The target was the bacterial Stage V sporulation protein S: MEFLKVSSKSSPASVAGAIAGMVKDGVPVNMQCVGAGAVNQAIKAVAIARGFLIPTGFDISCAPIFSDILINGESRTAIRLSVYVHHLSIQSSDAAELLKDFQEVC

The starting nanobody, numbered sequentially along its chain, was: QVQLVESGGGLVQAGGSLRLSCAASGFTSSPVFMAWFRRAPGKEREFVAAIVWSNGHTFYTDSVKGRFTISRDHAKNTVSLQMNSLRPEDTAVYYCATLSVSSGDWYWGQGTRVTVSA

Co-folded model of the target and the binder:
Amino acid sequence: MEFLKVSSKSSPASVAGAIAGMVKDGVPVNMQCVGAGAVNQAIKAVAIARGFLIPTGFDISCAPIFSDILINGESRTAIRLSVYVHHLSIQSSDAAELLKDFQEVC
Amino acid sequence: QVQLVESGGGLVQAGGSLRLSCAASGFTSSPVFMAWFRRAPGKEREFVAAIVWSNGHTFYTDSVKGRFTISRDHAKNTVSLQMNSLRPEDTAVYYCATLSVSSGDWYWGQGTRVTVSA
Repeated sequence: MEFLKVSSKSSPASVAGAIAGMVKDGVPVNMQCVGAGAVNQAIKAVAIARGFLIPTGFDISCAPIFSDILINGESRTAIRLSVYVHHLSIQSSDAAELLKDFQEVC
Repeated sequence: QVQLVESGGGLVQAGGSLRLSCAASGFTSSPVFMAWFRRAPGKEREFVAAIVWSNGHTFYTDSVKGRFTISRDHAKNTVSLQMNSLRPEDTAVYYCATLSVSSGDWYWGQGTRVTVSA
């Protein structure tokens, strides 16, 4: 399983471009994040990619899980974000309603 | 401040071709996404085509697939839309757009008019 490795130094915009390309290619998107800063950048990237993809007919969501990884022989706890792709109807009202649901949670 | 300036619109007969261009400026870095939208008389603005800047992945609405090609020029921060086999239903004002990564809103150019006569 290949992961997009995200760090606290990652550009959310650049990661969003990678997400969009993988969604277009039908490639599974999984992000590996170690630490709060990495998680923040990854979530921002999902939000940016979502804003781009909705007009093109896709919505996306993500699911976090804990994962243990080895870095230089040491076990570290990571967050894995798996991205799910949803095909939208062409009706613009459907896309707007999905985006409002996200905004209301915030 | 991001500025988008479209050019290349005009009057063309059905079956003809036009090439639209959009010059983007005011970015602190290269844009992430560039897109074309259009608004036909009496209709809402609709998505036409988009490109992911870094990797070149393209998206098209179904009605233009095979006829329109979006492309980018990294050096000039420009995006182009080659429109072939034009139909009267392609008549619209075409807008260049990019997504603001800080606000989530799309920035829009002023638009360029394309008229396709029967």

All structures and binding effects here were computed rather than measured, so experiments might disagree.

The first mutant had leucine in place of Phe33, a CDR1 residue whose ring lay against the target's Ala16, Gly17, Ala20 and Phe52. It was a far poorer predicted binder than the starting design, which remained the incumbent. No reliable binding position emerged. Alanine and glycine leave a fairly flat helix surface, which a broad ring probably covered better than a short, branched side chain could.

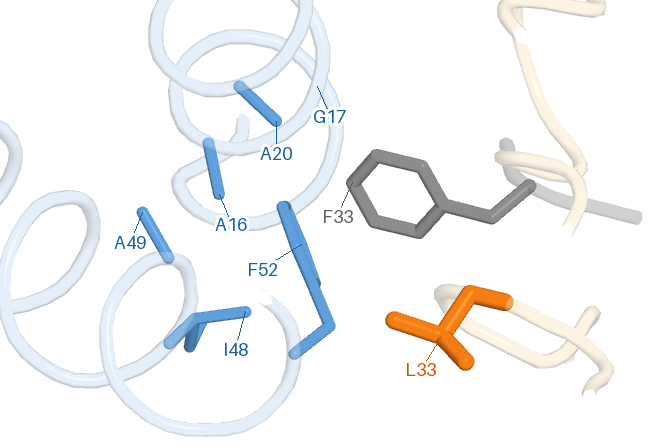
Leucine (orange) in place of the binder's Phe33 (gray), with target residues in blue, including Ala16, Gly17, Ala20 and Phe52. In every panel, a dashed line is a polar contact in that particular model; the text counts only contacts that most of the models share.

Next came serine in place of Phe59 in CDR2, with glycine in place of Leu99 in CDR3. Phe59 had touched the target's Lys24, Phe52, Leu53, Thr56 and Phe58, and Leu99 its Ile48, Gly51 and Phe52. The result was a much poorer predicted binder that could not be placed on the target with confidence. Stripping two hydrophobic side chains from around target Phe52 was the likely cause, though their shares could not be separated.

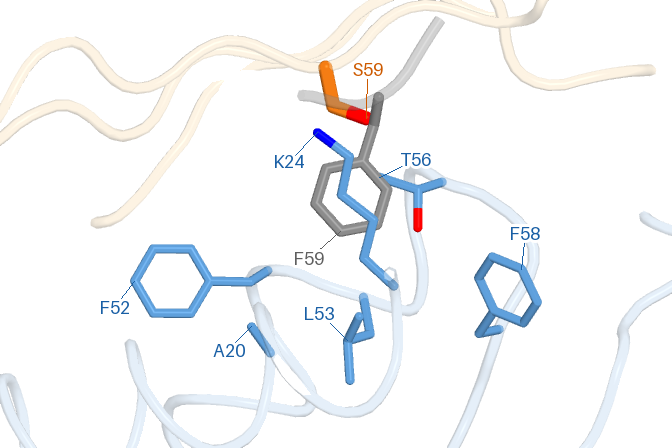
Serine in place of the binder's Phe59, beside target Lys24, Phe52, Leu53, Thr56 and Phe58.

Another mutant combined isoleucine in place of Pro31 with tyrosine in place of Trp106. Pro31, in CDR1, had no consistent contact, while Trp106, in CDR3, rested on the target's Phe52 and Pro55. This was a far poorer predicted binder than the incumbent, and its bound arrangement was uncertain. Tyrosine may have covered too little surface, or losing proline may have loosened CDR1.

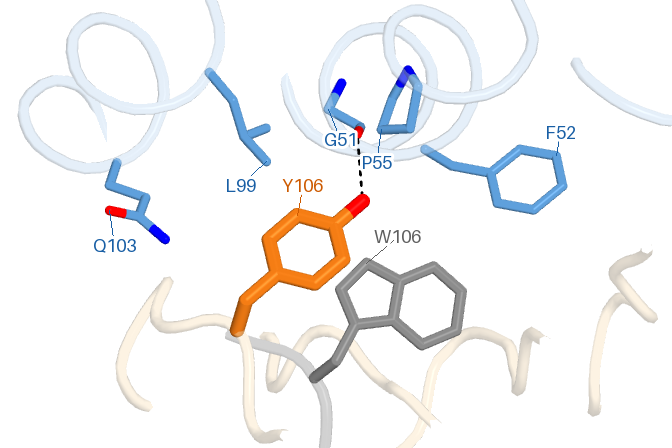
Tyrosine in place of the binder's Trp106, near target Gly51, Phe52 and Pro55.

Methionine was then tried in place of Asn55, a CDR2 residue that hydrogen-bonded to the backbone of the target's Gly17. The mutant was a better predicted binder and became the incumbent. Met55 only grazed target Gly17 and Ala18, and the binder's Trp106 lost its contact with target Pro55, so the contacts did not readily explain the gain. Perhaps a nonpolar side chain suited this patch because it cost less to remove from water than an amide.

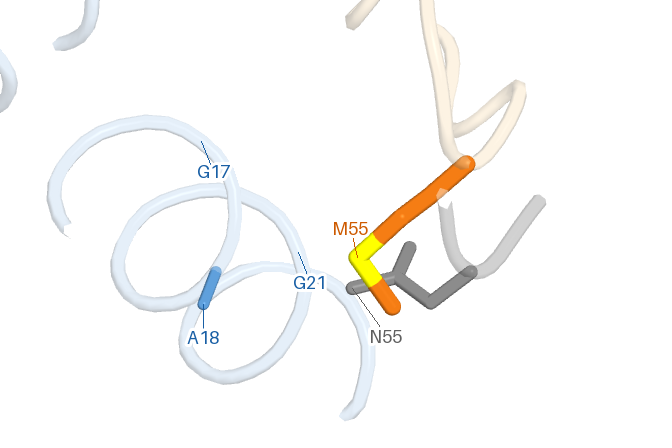
Methionine in place of the binder's Asn55, with target Gly17, Ala18 and Gly21.

With Met55 carried forward, the next mutant had leucine in place of Phe33 and valine in place of Phe59. Both rings had met the target's Phe52, the first also covering its Ala16, Gly17 and Ala20, the second its Lys24, Leu53, Thr56 and Phe58. Together the changes made a much poorer predicted binder, with no dependable complex. Leucine at 33 had already been very costly alone, so this said little about valine at 59.

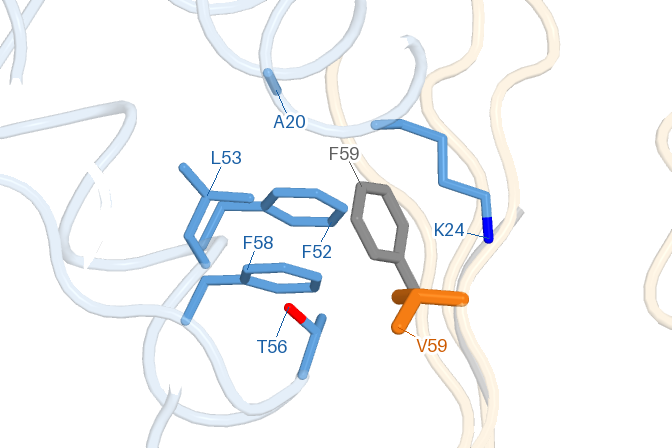
Valine in place of the binder's Phe59, laid onto the earlier design's pose near target Lys24, Phe52, Leu53 and Phe58.

Methionine in place of Phe33 put a flexible chain where the ring had spanned the target's Ala16, Gly17, Ala20 and Phe52. This was a poorer predicted binder than the incumbent. Met33 kept only the contact with target Phe52, which the binder's Val52 no longer packed against. Methionine may have adapted to the site more easily than leucine, but hydrophobicity alone apparently could not replace the ring's flat face.

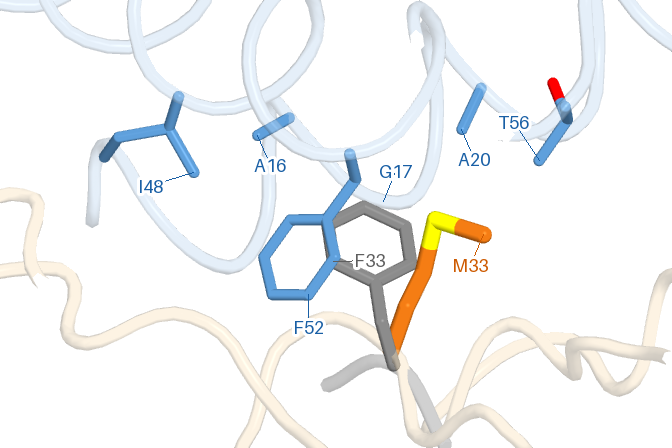
Methionine in place of the binder's Phe33, with target Ala16, Gly17, Ala20 and Phe52.

The following mutant carried tyrosine in place of His57 in CDR2 and aspartate in place of Gly104 in CDR3. His57 had lain against the target's Gly21 and Lys24 and hydrogen-bonded to its Asp25 and Gly21 backbone, while Gly104 had just brushed target Gln103. A far poorer predicted binder resulted, and the nanobody shifted on the target. Tyr57 touched target Gly21 and Asp25 and kept the bond to Asp25, but lacked the backbone bond and the Lys24 contact. Asp104 lightly met target Ala47 and Gly51. Either the longer ring or a charge replacing a flexible glycine could have upset the fit.

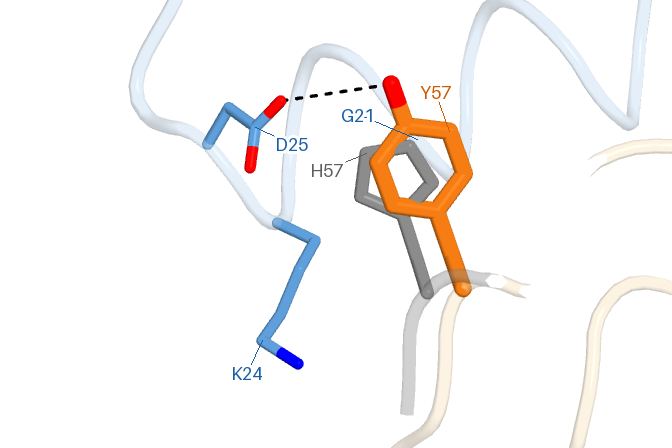
Tyrosine in place of the binder's His57, beside target Gly21, Lys24 and Asp25.

Aspartate in place of Gly104 was also paired with glycine in place of Val101. In the incumbent's CDR3, Val101 sat against the target's Ala13 and Ile48, and Gly104 skimmed its Gln103. The pair made a poorer predicted binder. Gly101 formed a backbone hydrogen bond to target Ser11, Asp104 grazed target Ile48, and the binder's Leu99 came away from target Gly51 and Phe52. The new bond probably did not repay the lost packing, though neither change could be blamed alone.

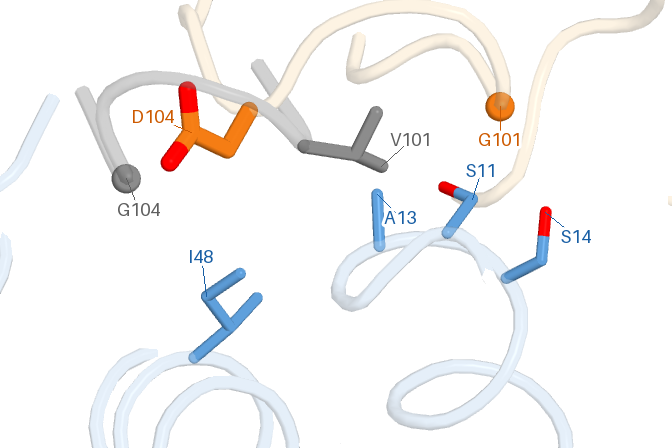
Glycine in place of the binder's Val101 and aspartate in place of Gly104, with the old binder laid onto the new pose near target Ser11, Ala13, Ser14 and Ile48.

Then came threonine in place of Val101, the residue touching the target's Ala13 and Ile48. This proved a better predicted binder and took over as the incumbent, now carrying Met55 and Thr101. Threonine touched the same two residues, so the contacts left the gain unexplained. It has valine's branched shape with a hydroxyl replacing one methyl, which may have suited a partly exposed site.

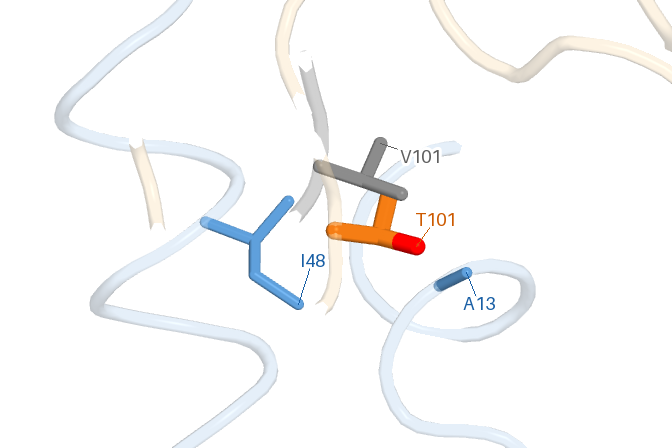
Threonine in place of the binder's Val101, with target Ala13 and Ile48.

Leucine in place of Phe33 was next combined with aspartate in place of Leu99. Phe33 had covered the target's Ala16, Gly17, Ala20 and Phe52, and Leu99 had leaned on its Ile48, Gly51 and Phe52. The mutant was a much poorer predicted binder and settled into no convincing position. A carboxylate would be expected to sit badly on that nonpolar patch, but the leucine at 33 could have caused the drop by itself.

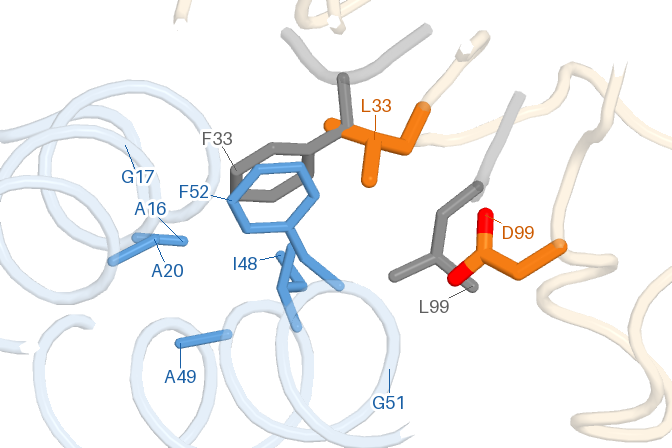
Leucine in place of the binder's Phe33 and aspartate in place of Leu99, with target Ala16, Gly17, Ala20, Ile48, Gly51 and Phe52.

In CDR3, lysine went in place of Ser102, which had no lasting contact with the target. The mutant was about as good a predicted binder as the incumbent, and the change was not kept. Lysine found no regular partner either, so its extra length and charge were presumably accommodated in solvent.

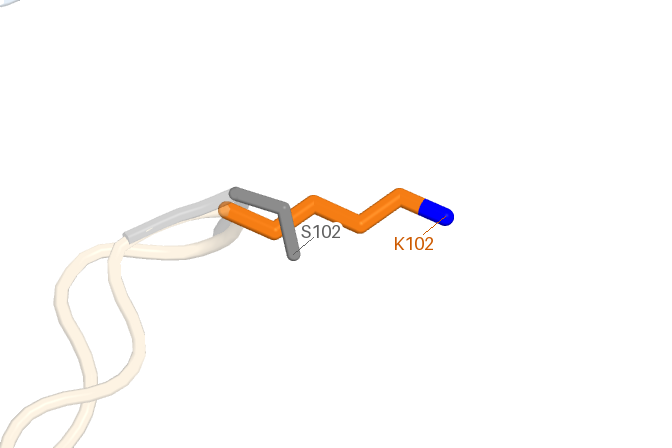
Lysine in place of the binder's Ser102, with no target residue close enough to be drawn.

Arginine was tried in place of Phe59, whose ring sat among the target's Lys24, Phe52, Leu53, Thr56 and Phe58. This single change gave a far poorer predicted binder, with no trustworthy placement from which to read new contacts. Arginine probably brought a positive charge into a largely hydrophobic site, next to the like charge of target Lys24. Serine and valine, tried here alongside other changes, had also lacked the large nonpolar ring that seemed to fill this site.

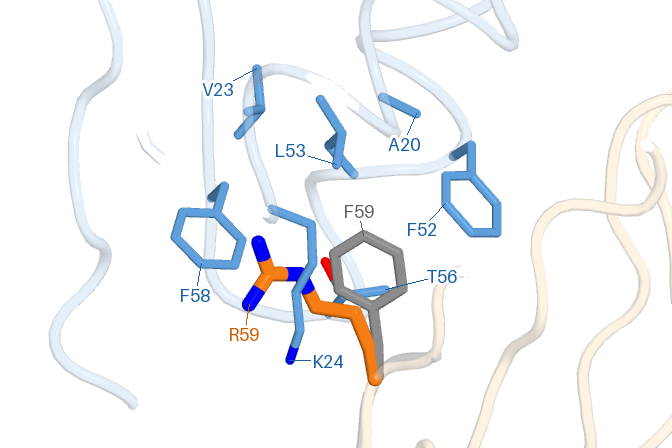
Arginine in place of the binder's Phe59, laid onto the earlier design's pose near target Lys24, Phe52, Leu53, Thr56 and Phe58.

The next mutant had threonine in place of Val52, a CDR2 residue nestled against the target's Gly17 and Phe52. It came out a poorer predicted binder than the incumbent. Thr52 kept target Phe52 but lost Gly17, and the binder's His57 lost its hydrogen bond to the backbone of target Gly21. The swap that had helped at 101 thus hurt here, perhaps because a hydroxyl nearer the middle of the interface gave up water without gaining a partner.

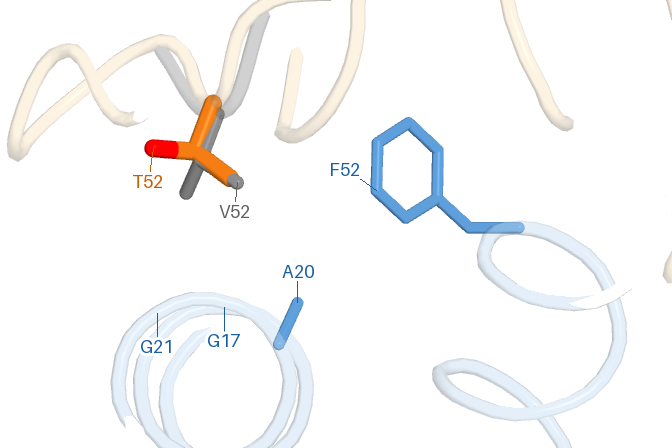
Threonine in place of the binder's Val52, with target Gly17, Ala20, Gly21 and Phe52.

Isoleucine in place of Leu99 moved the branch point of the side chain that met the target's Ile48, Gly51 and Phe52. As a predicted binder it was roughly level with the incumbent, which stayed. Ile99 packed against target Gly51 only. The contacts did not explain why so little was lost, though the position may have needed hydrophobic bulk more than an exact shape.

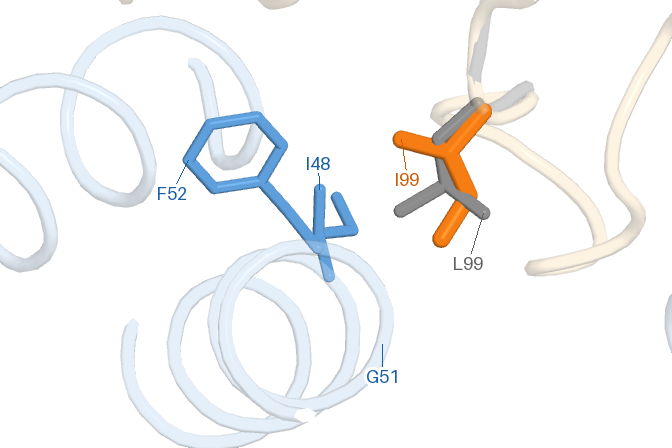
Isoleucine in place of the binder's Leu99, with target Ile48, Gly51 and Phe52.

Isoleucine was also tested in place of Trp106, which in the incumbent rested on the target's Phe52 and Phe102. The outcome was a much poorer predicted binder whose position on the target was unresolved. A compact aliphatic side chain probably could not span two target rings as the broad indole did. The earlier mutant with tyrosine here agreed with that reading, although it had carried a second change.

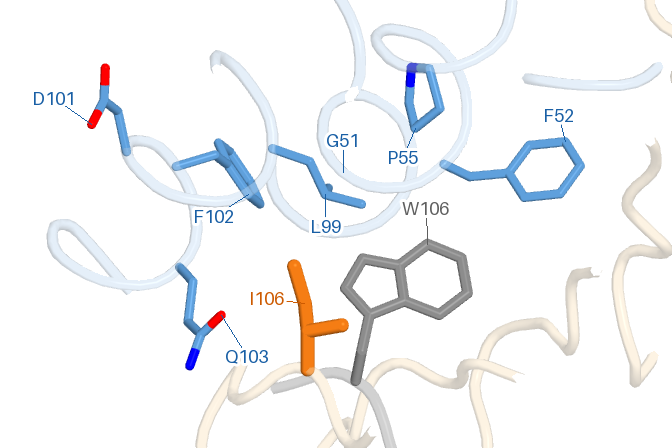
Isoleucine in place of the binder's Trp106, near target Gly51, Phe52, Pro55 and Phe102.

Leucine in place of Trp53 then came together with isoleucine in place of Leu99. Trp53, in CDR2, had no persistent target contact, while Leu99 touched the target's Ile48, Gly51 and Phe52. This mutant was a better predicted binder, and both changes joined the incumbent. The binder's Leu53 had no regular contact either, and Ile99 again met only target Gly51. Elsewhere, Met55 settled onto target Ala18 and Thr101 lost target Ile48. Since isoleucine at 99 had made little difference alone, the gain likely depended on the change at 53, by itself or in combination. Its effect seemed indirect, perhaps letting CDR2 sit more comfortably against the helix.

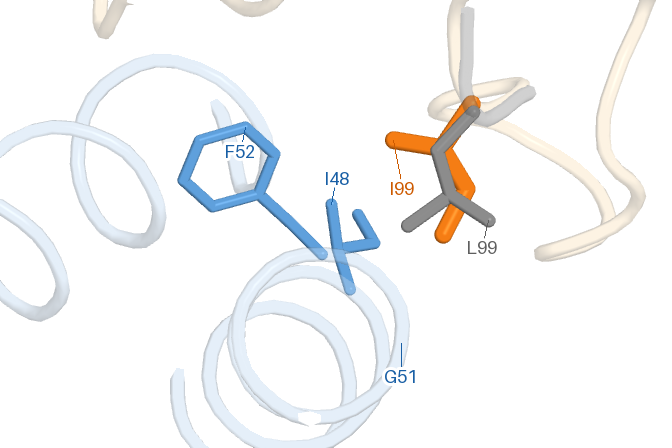
Isoleucine in place of the binder's Leu99, beside target Ile48, Gly51 and Phe52.

From that incumbent came a mutant with leucine in place of Phe33 and aspartate in place of Ile99. Phe33 still lay across the target's Ala16, Gly17, Ala20 and Phe52, and Ile99 against its Gly51. It was a far poorer predicted binder, with no credible bound arrangement, like every other mutant carrying leucine at 33. The aspartate may have added a penalty for burying charge, but its part could not be isolated.

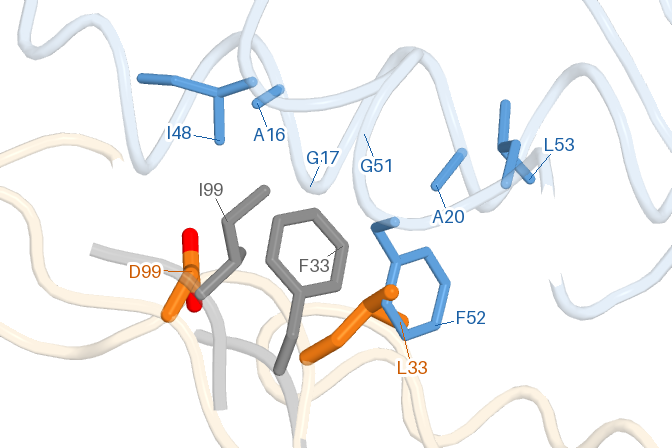
Leucine in place of the binder's Phe33 and aspartate in place of Ile99, laid onto the earlier design's pose near target Ala16, Gly17, Ala20, Gly51 and Phe52.

The best design overall carried Leu53, Met55, Ile99 and Thr101. It was a far better predicted binder than the start, with a confidently modelled interface. Its sequence was: QVQLVESGGGLVQAGGSLRLSCAASGFTSSPVFMAWFRRAPGKEREFVAAIVLSMGHTFYTDSVKGRFTISRDHAKNTVSLQMNSLRPEDTAVYYCATISTSSGDWYWGQGTRVTVSA

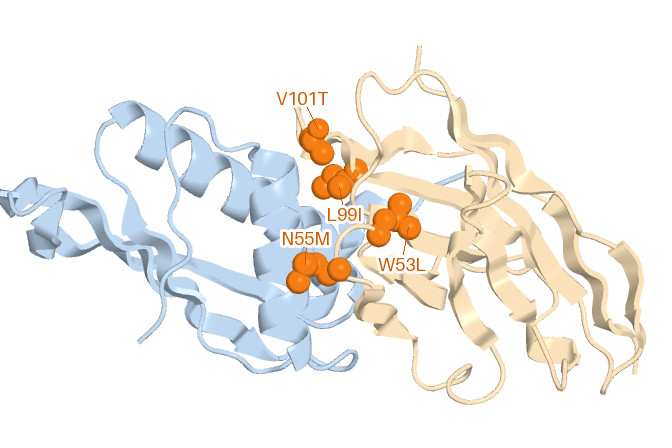
The whole final complex, with the target in pale blue, the binder in pale orange and the side chains that differ from the start as orange spheres.

The predictions favored a binder that surrounded the target's Phe52 with hydrophobic side chains and covered the neighbouring helix face rich in alanine and glycine. Three aromatic binder residues appeared to carry the interface, all touching target Phe52: Phe33 over target Ala16, Gly17 and Ala20, Phe59 among target Lys24, Leu53, Thr56 and Phe58, and Trp106 reaching target Phe102. Beside them, nonpolar valine was preferred to threonine at binder position 52. The binder's His57 supplied hydrogen bonds to target Gly21 and Asp25, though it was never changed alone, and its untested framework residues Phe37 and Phe47 covered target Pro55.

The predicted gains came around that core, with methionine at binder position 55, threonine at 101 and leucine at 53 alongside isoleucine at 99. Position 99 accepted either leucine or isoleucine, and 102 tolerated lysine. The predictions argued against aliphatic replacements for the rings at 33 and 106, a positive charge at 59 and a hydroxyl at 52. Aspartate at 99 or 104 appeared only in poorer predicted binders, but always with another change, so the case against it was less certain.